The chemical problem at this site is a mixed one. A greasy surface, built from leucine, valine, isoleucine, proline and phenylalanine side chains, must be covered without stranding the charged and polar groups around it. The target was an HTH luxR-type domain-containing protein from Hyphomicrobiales, possibly one domain of a longer chain; such domains typically bind DNA. The binder was an antibody Fv, with a heavy chain (HC) and a light chain (LC). Every structure and every effect on binding described here came from computational prediction, not from a laboratory test, and whether any of these designs truly binds is unknown.

Target sequence: MCALLTLNVLAPKPGPPAAILAKTFRLTPAEAKLACIIARGASPEIAARELKISREMARNQLKSVFAKTDTHRQSELVALLLQVV

Starting design: VH: QVQLVQSGAEVKKPGASVKVSCKASGYTFTKALYSWVRQAPGQGIEWMGWIIPKISATNYAQKVQGRVTMTTDRSTSTAYMDLRSLRSDDTAVYYCARRNIFDPGEDDEQYNKDVWGQGTTVTVSS VL: DVVMTQSPLSLPVTLGQPASISCRSSQSVVYFGGTTYLNWFQQRPGQSPRRLIYKVSNRDSGVPDRFSGSGSGTDFTLKISRVEAEDVGFYYCMQQGMIPRTFGGGTKVEIK

In silico complex, binder last:
């Protein structure tokens, strides 16, 4: 049994499937996981804690996501990511 | 103000291809997501996929994956849906629909509102 | 895929009387942030579909207030409080909470 299934009871509800975001926007797996968390309206700092990465790493990944989605602000990115559904 | 005008009806034989166009007017073409759906005679509406022209991103429904290609031409503000290896069960009215993206100053409702083309009938028969 | 089942398939209604259309999803369509992405579309004869209701109960701009949506879980309802002649056509529910997006089979509303 995968431990992730047990932990999901305590985790925030999932956003769009990471695989769909990765395919759609040509994101790396790490970038797609970050994008899923951001799509829920989470701050980059909350995303860093959930992913267990530094705040600087989360900001760098978010910068890459902005570039790959041609967006410039988090609100713009979130609006776009919700269209995947 | 915003209008989507689709190409005319097509009659095709099985195994052929069809390319439906959807010309947008009255709006910035690249600030939108273009969806394609179809409606077989006497049946419900089936989602086929979408394209985001600004970044050339596509997502296709699994049922048509491998047979469909969605493209755009920015110079003519036209979205295209190309369906290959046609079968009789591809007979349907094909619709394009557009919704705004990359405009986050508007509320969530405006962001999700679709504008629809008039539909294109594609008939696949022997 | 999420199956959306509508009932009735045909709904003859007397002008001025209420109409009610049911939509049931084969699984939850709650998405990101707990939002239920259940929409209702109208398709008048010879016309393209038009969204009436989004996120279960919100009317689109320009939609008359005689249209209302409700529901939770897997069971959803579109109501027309007083049917008018212009309401003739097909009505579809659509879920946008799971990929792929799926539509119900439709309900034909007609004046008897």
């Amino acid at each position: 049994m995968c431990a992730l299934l047990t932990l999901n009871v305590l985790a925030p509800k999932p956003g769009p499937p990471a695989a769909i975001l990765a395919k759609t926007f040509r994101l790396t797996p790490a970038e797609a996981k970050l994008a899923c968390i951001i799509a829920r309206g989470a701050s980059p700092e909350i995303a860093a804690r959930e992913l267990k990465i530094s705040r600087e790493m989360a900001r760098n990944q978010l910068k890459s996501v902005f570039a790959k989605t041609d967006t410039h602000r988090q609100s713009e990115l979130v609006a776009l990511l919700l269209q995947v559904v | 103000q915003v209008q989507l005008v689709q190409s005319g009806a097509e009659v095709k034989k099985p195994g052929a291809s069809v390319k439906v166009s959807c010309k947008a007017s009255g709006y910035t073409f690249t600030k939108a997501l273009y969806s394609w759906v179809r409606q077989a005679p006497g049946q419900g509406i089936e989602w086929m996929g979408w394209i985001i022209p600004k970044i050339s991103a596509t997502n296709y429904a699994q049922k048509v994956q491998g047979r469909v290609t969605m493209t755009t031409d920015r110079s003519t503000s036209t979205a295209y849906m190309d369906l290959r290896s046609l079968r009789s069960d591809d007979t349907a009215v094909y619709y394009c629909a557009r919704r705004n993206i990359f405009d986050p100053g508007e509320d969530d409702e405006q962001y999700n509102k679709d504008v629809w083309g008039q539909g294109t009938t594609v008939t696949v028969s022997s | 895929d999420v199956v959306m089942t509508q009932s009735p398939l045909s709904l003859p209604v007397t002008l001025g009387q209420p109409a009610s259309i049911s939509c049931r999803s084969s699984q939850s369509v709650v998405y990101f942030g707990g939002t239920t992405y259940l929409n209702w579309f109208q398709q008048r004869p010879g016309q393209s579909p038009r969204r009436l209701i989004y996120k279960v109960s919100n009317r689109d701009s320009g939609v008359p207030d005689r249209f209302s949506g409700s529901g939770s879980g897997t069971d959803f309802t579109l109501k027309i409080s007083r049917v008018e002649a212009e309401d003739v056509g097909f009505y579809y529910c659509m879920q946008q909470g799971m990929i792929p997006r799926t539509f119900g089979g439709g309900t034909k509303v007609e004046i008897k």

Residues are numbered sequentially along each chain shown, not by an antibody scheme. On the target, Ile20, Phe25, Leu80, Leu82, Val84 and Val85 supplied much of the greasy surface, while Lys23, Arg40, Asp70 and Glu76 supplied charge. In each mutant below, mutations were made on the baseline, the best design up to that point.

The first mutant carried HC p.Tyr111Leu, in CDR-H3. It was predicted to improve binding and became the baseline. Neither side chain had a steady target contact, so the benefit was indirect at most. The modelled pose shifted: HC Ile52 now packed on target Val84, HC Asn59 on Lys23, and the backbone of HC Phe102 hydrogen-bonded to Gln83, while the Phe102 ring left Thr71 and Leu80.

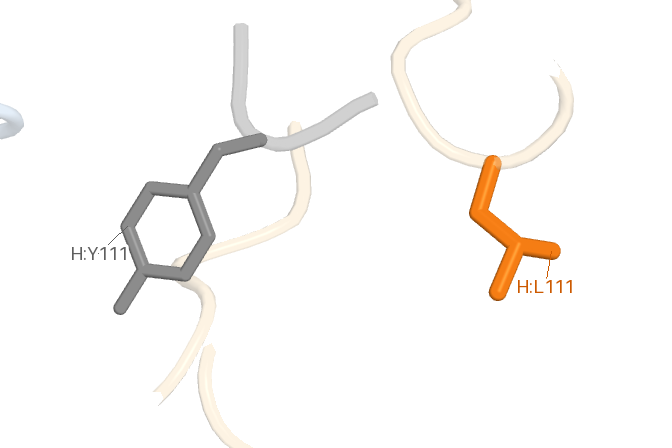
HC p.Tyr111Leu, with the old side chain in gray and the new one in orange; no target residue (blue) lies close enough to be drawn. The close-ups each come from a single predicted structure, whose polar contacts are dashed; the text goes by what most predictions agree on, which may be fewer bonds.

Next came four LC mutations, p.Ser28Arg, p.Tyr31Pro and p.Phe32Trp in CDR-L1 and p.Gly97Asn in CDR-L3. Together they were predicted to impair binding, and the baseline stood. Pro31 lost the packing of Tyr31 on target Val85, whereas Trp32 packed on Gly15, Pro16, Leu82 and Val85. Arg28 and Asn97 made no steady contact. The pose moved and the HC contacts gained in the previous mutant vanished, which may explain the loss, though no single mutation can be blamed.

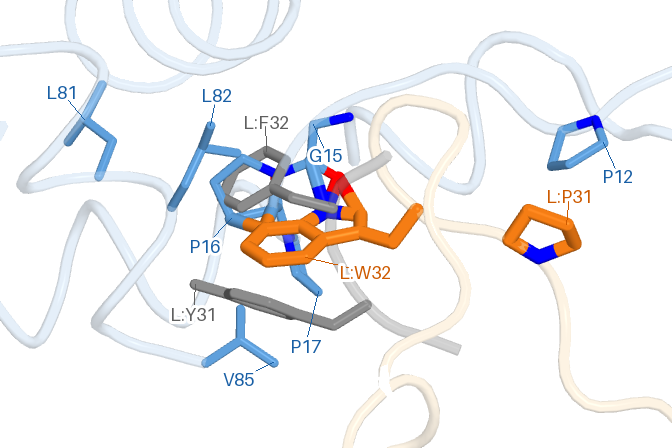
LC p.Tyr31Pro and p.Phe32Trp near target Pro16, Pro17, Leu82 and Val85.

LC p.Arg101Lys, in CDR-L3, was tested alone. It was expected to hurt binding and was not kept. The Arg101 side chain had hydrogen-bonded to the backbone of target Val85; Lys101 only grazed that residue. Both side chains are positively charged, so charge alone was probably not enough here.

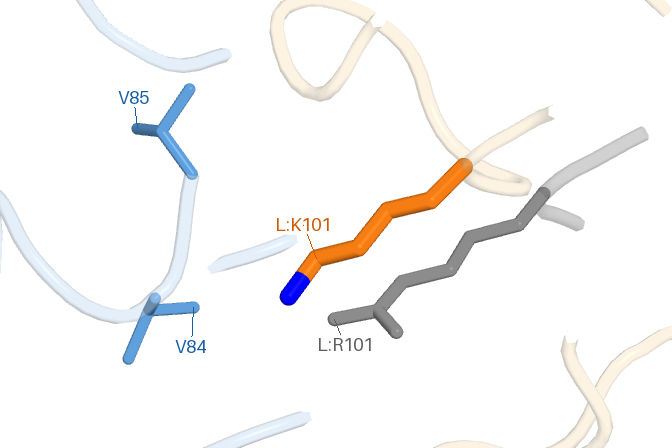
LC p.Arg101Lys beside target Val84 and Val85.

LC p.Gly33Asn, in CDR-L1, was another single mutation. It was predicted to be damaging, so the baseline remained. Asn33 brushed target Leu82, where Gly33 had touched nothing steadily, and LC Tyr31 and Ile99 gained packing on Leu82 and Val85. On the other chain, however, HC Ile52, Asn59 and Phe102 lost their contacts with Val84, Lys23 and Gln83, a plausible source of the deficit.

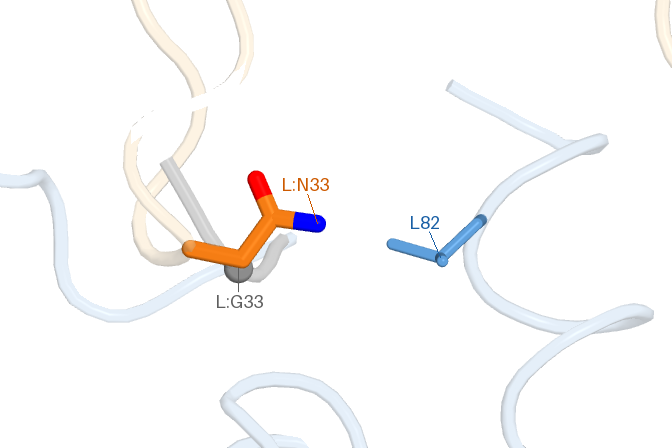
LC p.Gly33Asn near target Leu82.

The following mutant combined HC p.Lys54Leu and p.Ile55Val in CDR-H2, HC p.Phe102Trp in CDR-H3 and LC p.Ser28Arg in CDR-L1. It was predicted to destabilize the complex severely and was dropped. In the baseline, HC Lys54 bound Asp70 and formed a salt bridge with Glu76, while Ile55 packed on Phe25, Thr69 and Asp70. The mutant's placement was too uncertain for its contacts to be read. Replacing a positive charge with a greasy side chain beside two acidic residues probably contributed, but the four effects cannot be separated.

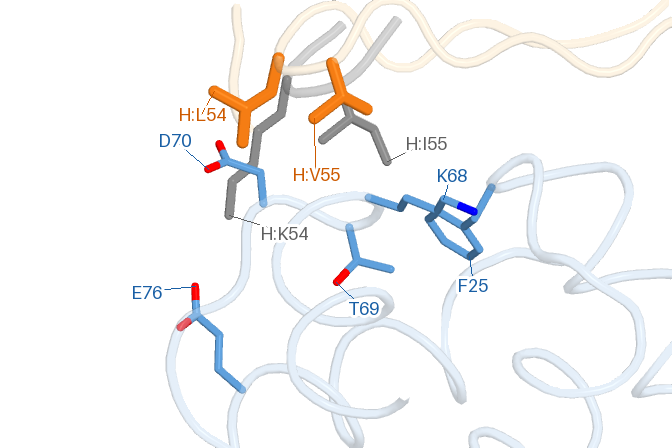
HC p.Lys54Leu and p.Ile55Val near target Phe25, Thr69, Asp70 and Glu76.

HC p.Trp50Asn, in CDR-H2, was then joined by LC p.Tyr31Trp and p.Phe32Ile in CDR-L1 and LC p.Arg101Val in CDR-L3. The set was predicted to be tolerated, leaving binding about unchanged, and the baseline was retained. Asn50 lost the packing of Trp50 on target Thr24 and Val84, and Val101 lost the hydrogen bond to Val85. In exchange, Trp31 packed widely, from Pro17 to Val84, and hydrogen-bonded to the backbone of Leu81, while Ile32 kept its greasy contacts. Gains and losses may simply have balanced.

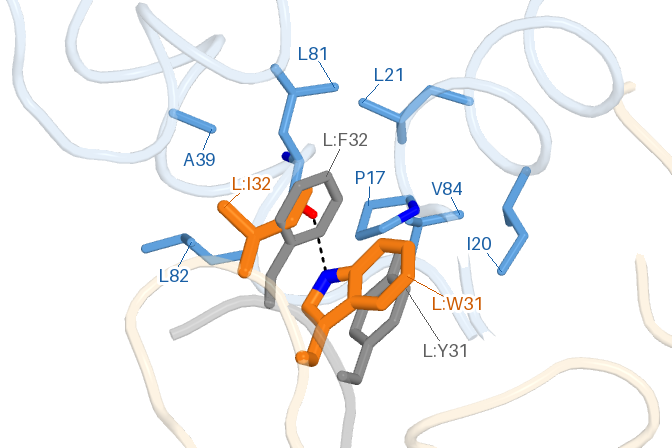
LC p.Tyr31Trp and p.Phe32Ile among target Pro17, Ile20, Leu21, Leu82 and Val84.

Another four-part mutant carried HC p.Ile55Lys and p.Asn59Pro in CDR-H2, with LC p.Tyr31Val in CDR-L1 and p.Ile99Val in CDR-L3. It was expected to hurt binding greatly and was set aside. The baseline Ile55 had packed on Phe25, Thr69 and Asp70, and Asn59 had packed on Lys23 and hydrogen-bonded to Thr24. No reliable placement emerged for the mutant. Proline cannot offer the polar side chain of asparagine, one likely cost among several.

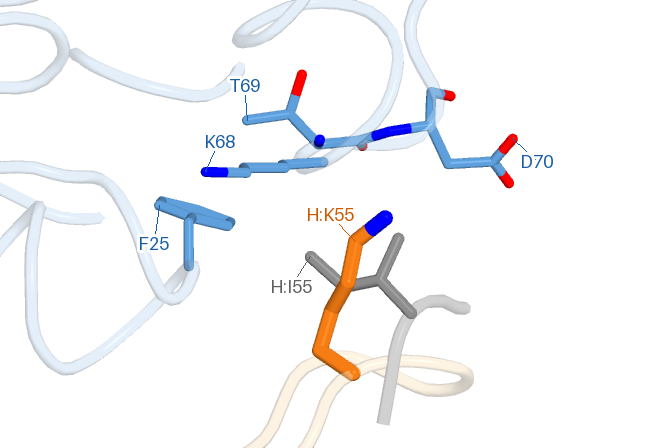
HC p.Ile55Lys near target Phe25, Thr69 and Asp70.

HC p.Phe102Tyr, in CDR-H3, was combined with LC p.Gly33Asn and p.Tyr37Lys in CDR-L1 and LC p.Ile99Leu in CDR-L3. The combination was predicted to be advantageous, and all four mutations entered the baseline. The Tyr102 side chain hydrogen-bonded to the backbone of target Thr69 and packed on Thr71, Glu76 and Leu80; its added polar group plausibly helped. Asn33 packed on Leu82 and Leu99 on Val85, although Lys37 lost most of Tyr37's contact. The contribution of each remained unresolved.

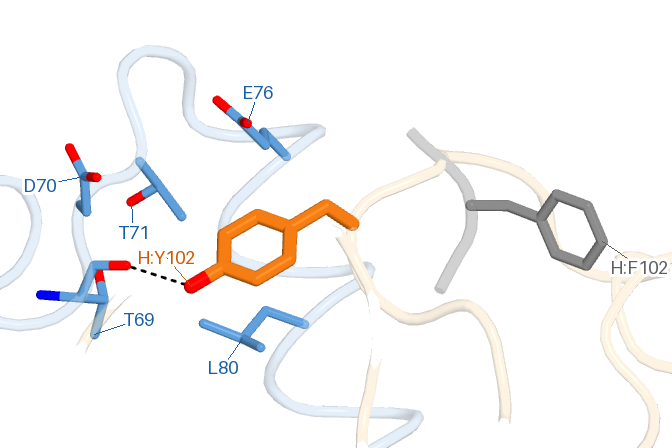
HC p.Phe102Tyr near target Thr69, Thr71, Glu76 and Leu80.

HC p.Ile55Ser, in CDR-H2, isolated one position. It was predicted to impair binding and was not adopted. Ile55 had packed on target Phe25 and Thr69; Ser55 kept only Thr69. New contacts by HC Trp50, Lys54 and Ala57 did not make up the difference, probably because serine is too small and polar to cover Phe25.

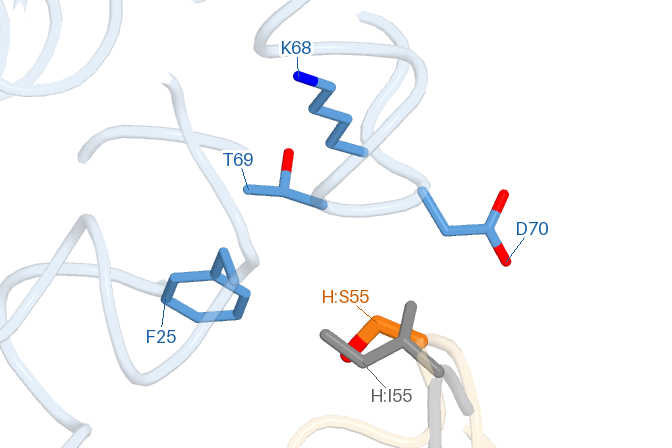
HC p.Ile55Ser near target Phe25 and Thr69.

LC p.Leu99Ile, in CDR-L3, restored the original residue at that position. It was predicted to be damaging, so Leu99 stayed. Leucine had packed on target Val85, and isoleucine packed on Ile20 instead. The two side chains match in size and greasiness, so their different shapes may have mattered; the contacts alone do not settle it.

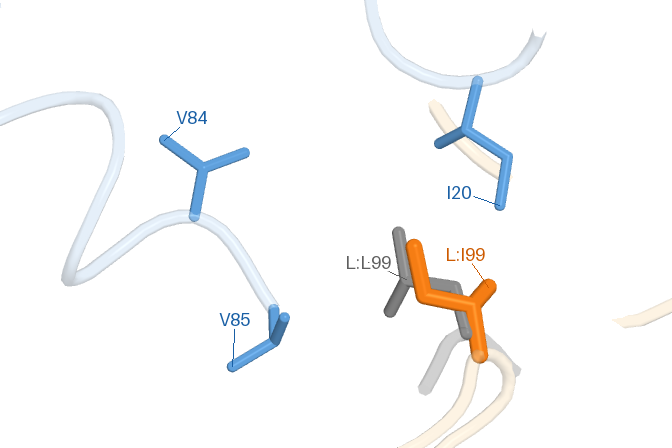
LC p.Leu99Ile near target Ile20 and Val85.

LC p.Phe32Leu, in CDR-L1, was also made alone. It was predicted to stabilize the complex and joined the baseline. Phe32 had packed on target Pro16 and Ala39, whereas Leu32 packed on Cys2, Pro17, Cys36 and Ala39. A smaller greasy side chain seemingly suited this pocket better. LC Leu99 also regained Ile20, and HC Ile101 formed a backbone-to-backbone hydrogen bond with Leu80.

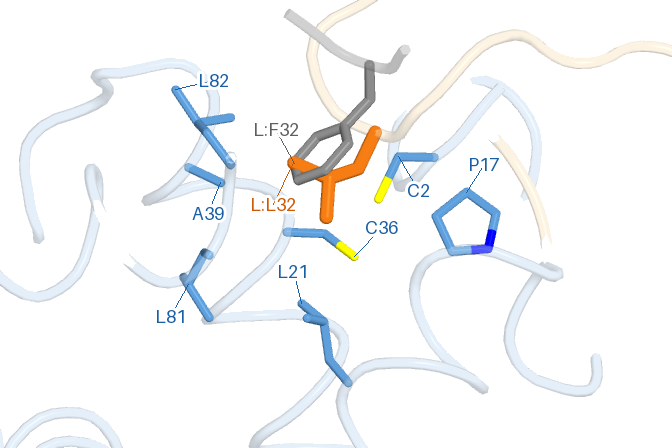
LC p.Phe32Leu among target Cys2, Pro17, Cys36 and Ala39.

LC p.Tyr31Ser, next door in CDR-L1, was predicted to be severely damaging, and the baseline was unchanged. Tyr31 had hydrogen-bonded to the backbone of target Leu81 and packed on Leu82 and Val85; Ser31 held nothing steadily. Serine is polar but lacks the aromatic ring, the likeliest reason for so large a loss.

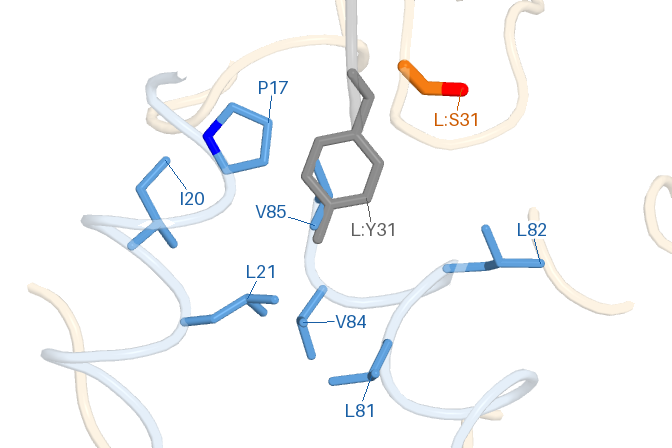
LC p.Tyr31Ser near target Leu81, Leu82 and Val85.

Four HC mutations followed: p.Ile55Glu in CDR-H2 and p.Tyr102Ser, p.Asp103Thr and p.Asn112Ser in CDR-H3. As a group they were expected to hurt binding badly and were rejected. Glu55 put a negative charge close to target Asp70, and like charges repel. Ser102 lost Tyr102's contacts with Thr69, Thr71, Glu76 and Leu80, leaving a backbone hydrogen bond to Gln83. Residues 103 and 112 had made only slight contact beforehand. The blame cannot be divided.

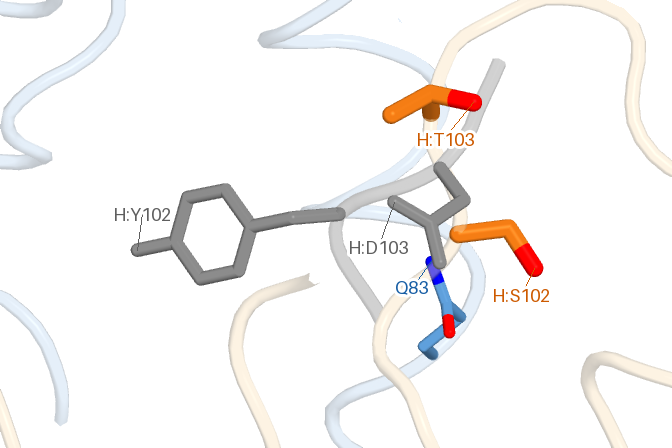
HC p.Tyr102Ser and p.Asp103Thr near target Gln83.

HC p.Lys54Arg, in CDR-H2, was predicted to be neutral, and Lys54 was retained. Both side chains hydrogen-bonded to the backbone of target Asp70 and formed a salt bridge with it; arginine added one with Glu76. Keeping the positive charge probably preserved most of what the position offered.

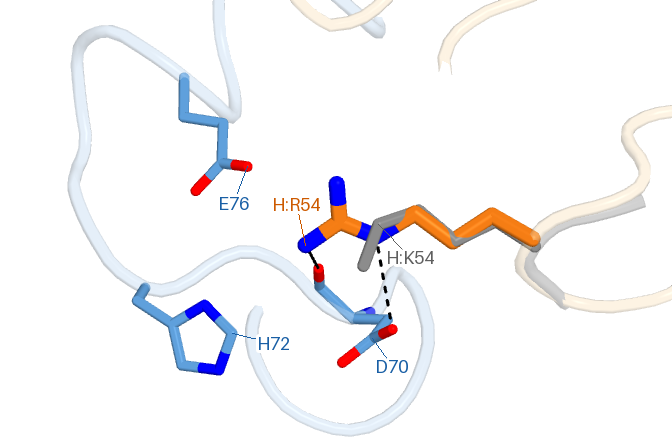
HC p.Lys54Arg near target Asp70 and Glu76.

HC p.Ile101Val and p.Glu106Pro, in CDR-H3, were paired with LC p.Gln96Ser and p.Met98Gln, in CDR-L3. The four were predicted to improve binding and were all carried forward. Val101 kept its predecessor's contacts with target Leu80 and Gln83, and residue 106 touched nothing steadily in either form. Ser96 lost a hydrogen bond to Val85, and Gln98 lost packing on Pro16. HC Trp50, Lys54 and Ile55 gained contacts, but the direct changes do not explain the benefit.

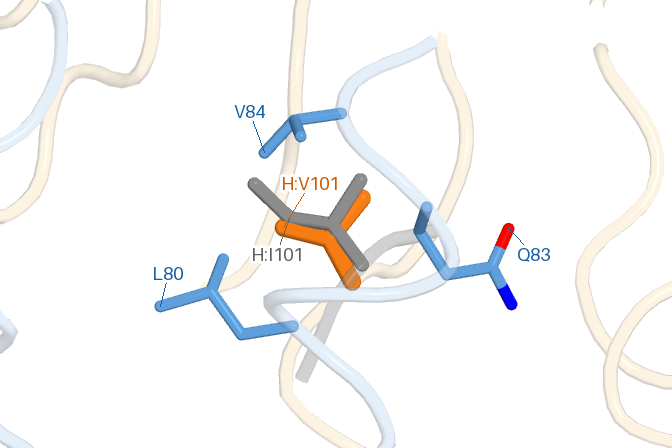
HC p.Ile101Val near target Leu80 and Gln83.

HC p.Trp50Ile, in CDR-H2, was predicted to be advantageous and entered the baseline. Trp50 had packed on target Thr24 and Val84 and hydrogen-bonded to the backbone of Val84; Ile50 merely grazed both. Around it, HC Leu33 packed on Val84, Ile52 on Phe25 and Ile55 on Asp70. The smaller side chain may have let these neighbors settle closer.

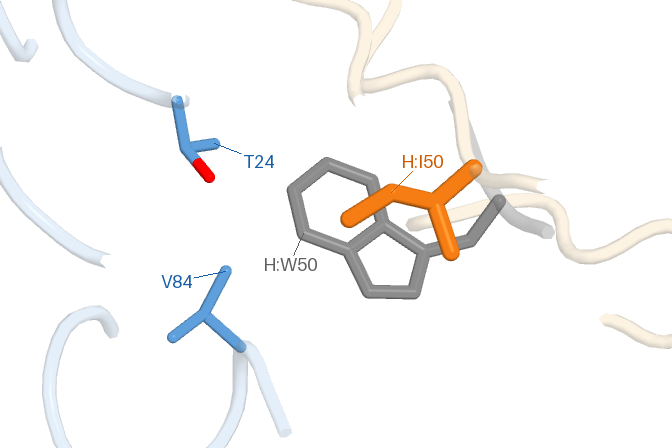
HC p.Trp50Ile near target Thr24 and Val84.

LC p.Leu32Arg, in CDR-L1, was predicted to destabilize the complex strongly, and Leu32 remained. Leucine had packed on target Pro17, Cys36 and Leu82, with a backbone-to-backbone hydrogen bond to Met1. Arg32 lay instead against Arg40 and Gly41, pairing like charges, and the pose shifted. HC Asn59 and Tyr60 lost their hydrogen bonds to Lys23. A charged side chain was probably a poor match for this greasy pocket.

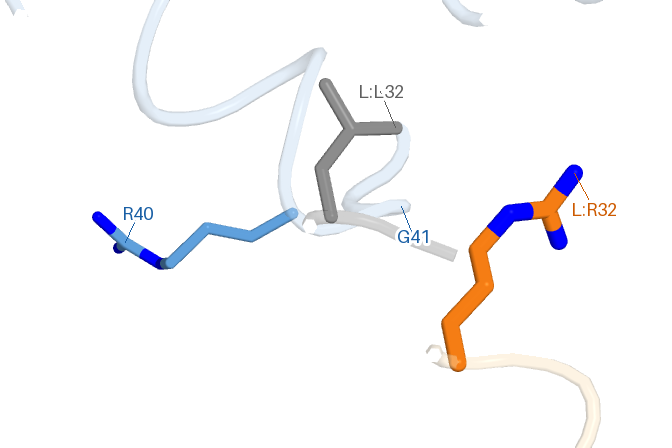
LC p.Leu32Arg near target Arg40 and Gly41.

HC p.Ile55Val in CDR-H2, HC p.Asn100Ser and p.Val101Gln in CDR-H3 and LC p.Leu99Phe in CDR-L3 were tested together. They were predicted to be highly damaging and were discarded. Val55 lost target Asp70, Gln101 only skimmed the surface where Val101 had packed on Leu80 and Gln83, and Phe99 kept Ile20 but lost Val85. Residue 100 hardly changed. Putting polar glutamine against Leu80 may have been one cost, but the set does not isolate it.

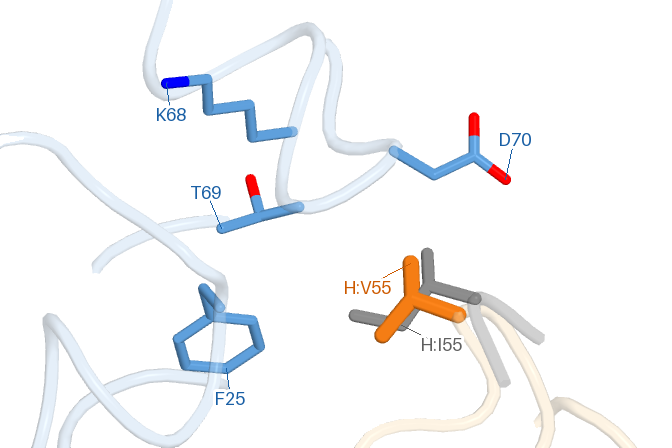
HC p.Ile55Val near target Phe25, Thr69 and Asp70.

The best design overall was therefore the HC p.Trp50Ile mutant, with all the mutations accumulated before it. It was predicted to bind far better than the starting design, through a confidently modelled interface.

Final design: VH: QVQLVQSGAEVKKPGASVKVSCKASGYTFTKALYSWVRQAPGQGIEWMGIIIPKISATNYAQKVQGRVTMTTDRSTSTAYMDLRSLRSDDTAVYYCARRNVYDPGPDDEQLNKDVWGQGTTVTVSS VL: DVVMTQSPLSLPVTLGQPASISCRSSQSVVYLNGTTKLNWFQQRPGQSPRRLIYKVSNRDSGVPDRFSGSGSGTDFTLKISRVEAEDVGFYYCMQSGQLPRTFGGGTKVEIK

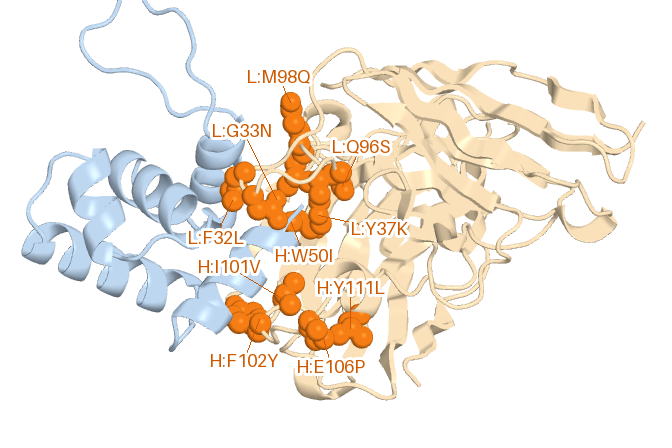
The whole final complex, with the target in pale blue, the binder in pale orange and the side chains that differ from the start as orange spheres.

What this target wanted, according to the predictions, was greasy contact anchored by a few well-placed polar groups. The clearest lessons came from single mutations. LC position 31 favored tyrosine over serine; tryptophan was tolerated within a set, which fits a need for an aromatic ring. LC position 32 favored leucine, a compact greasy side chain, and a positive charge there was best avoided. HC position 55 favored isoleucine over serine, to cover target Phe25; valine, lysine and glutamate appeared only in failing sets. HC position 54 suited a positive charge facing target Asp70 and Glu76, with lysine and arginine about equal. HC position 50 did not need tryptophan, and isoleucine was preferred.

Other lessons were less certain. HC position 102 seemed to favor tyrosine, which offers both a ring and a polar group, but it was only ever changed in company. HC position 101 accepted valine, while glutamine appeared in a failing set. LC position 99 favored leucine over isoleucine for reasons the contacts left unclear. LC position 101 preferred arginine to lysine, yet valine was tolerated among other changes. Asparagine at LC position 33 was unfavorable alone but acceptable in a later combination, a reminder that a mutation's predicted value depends on its surroundings.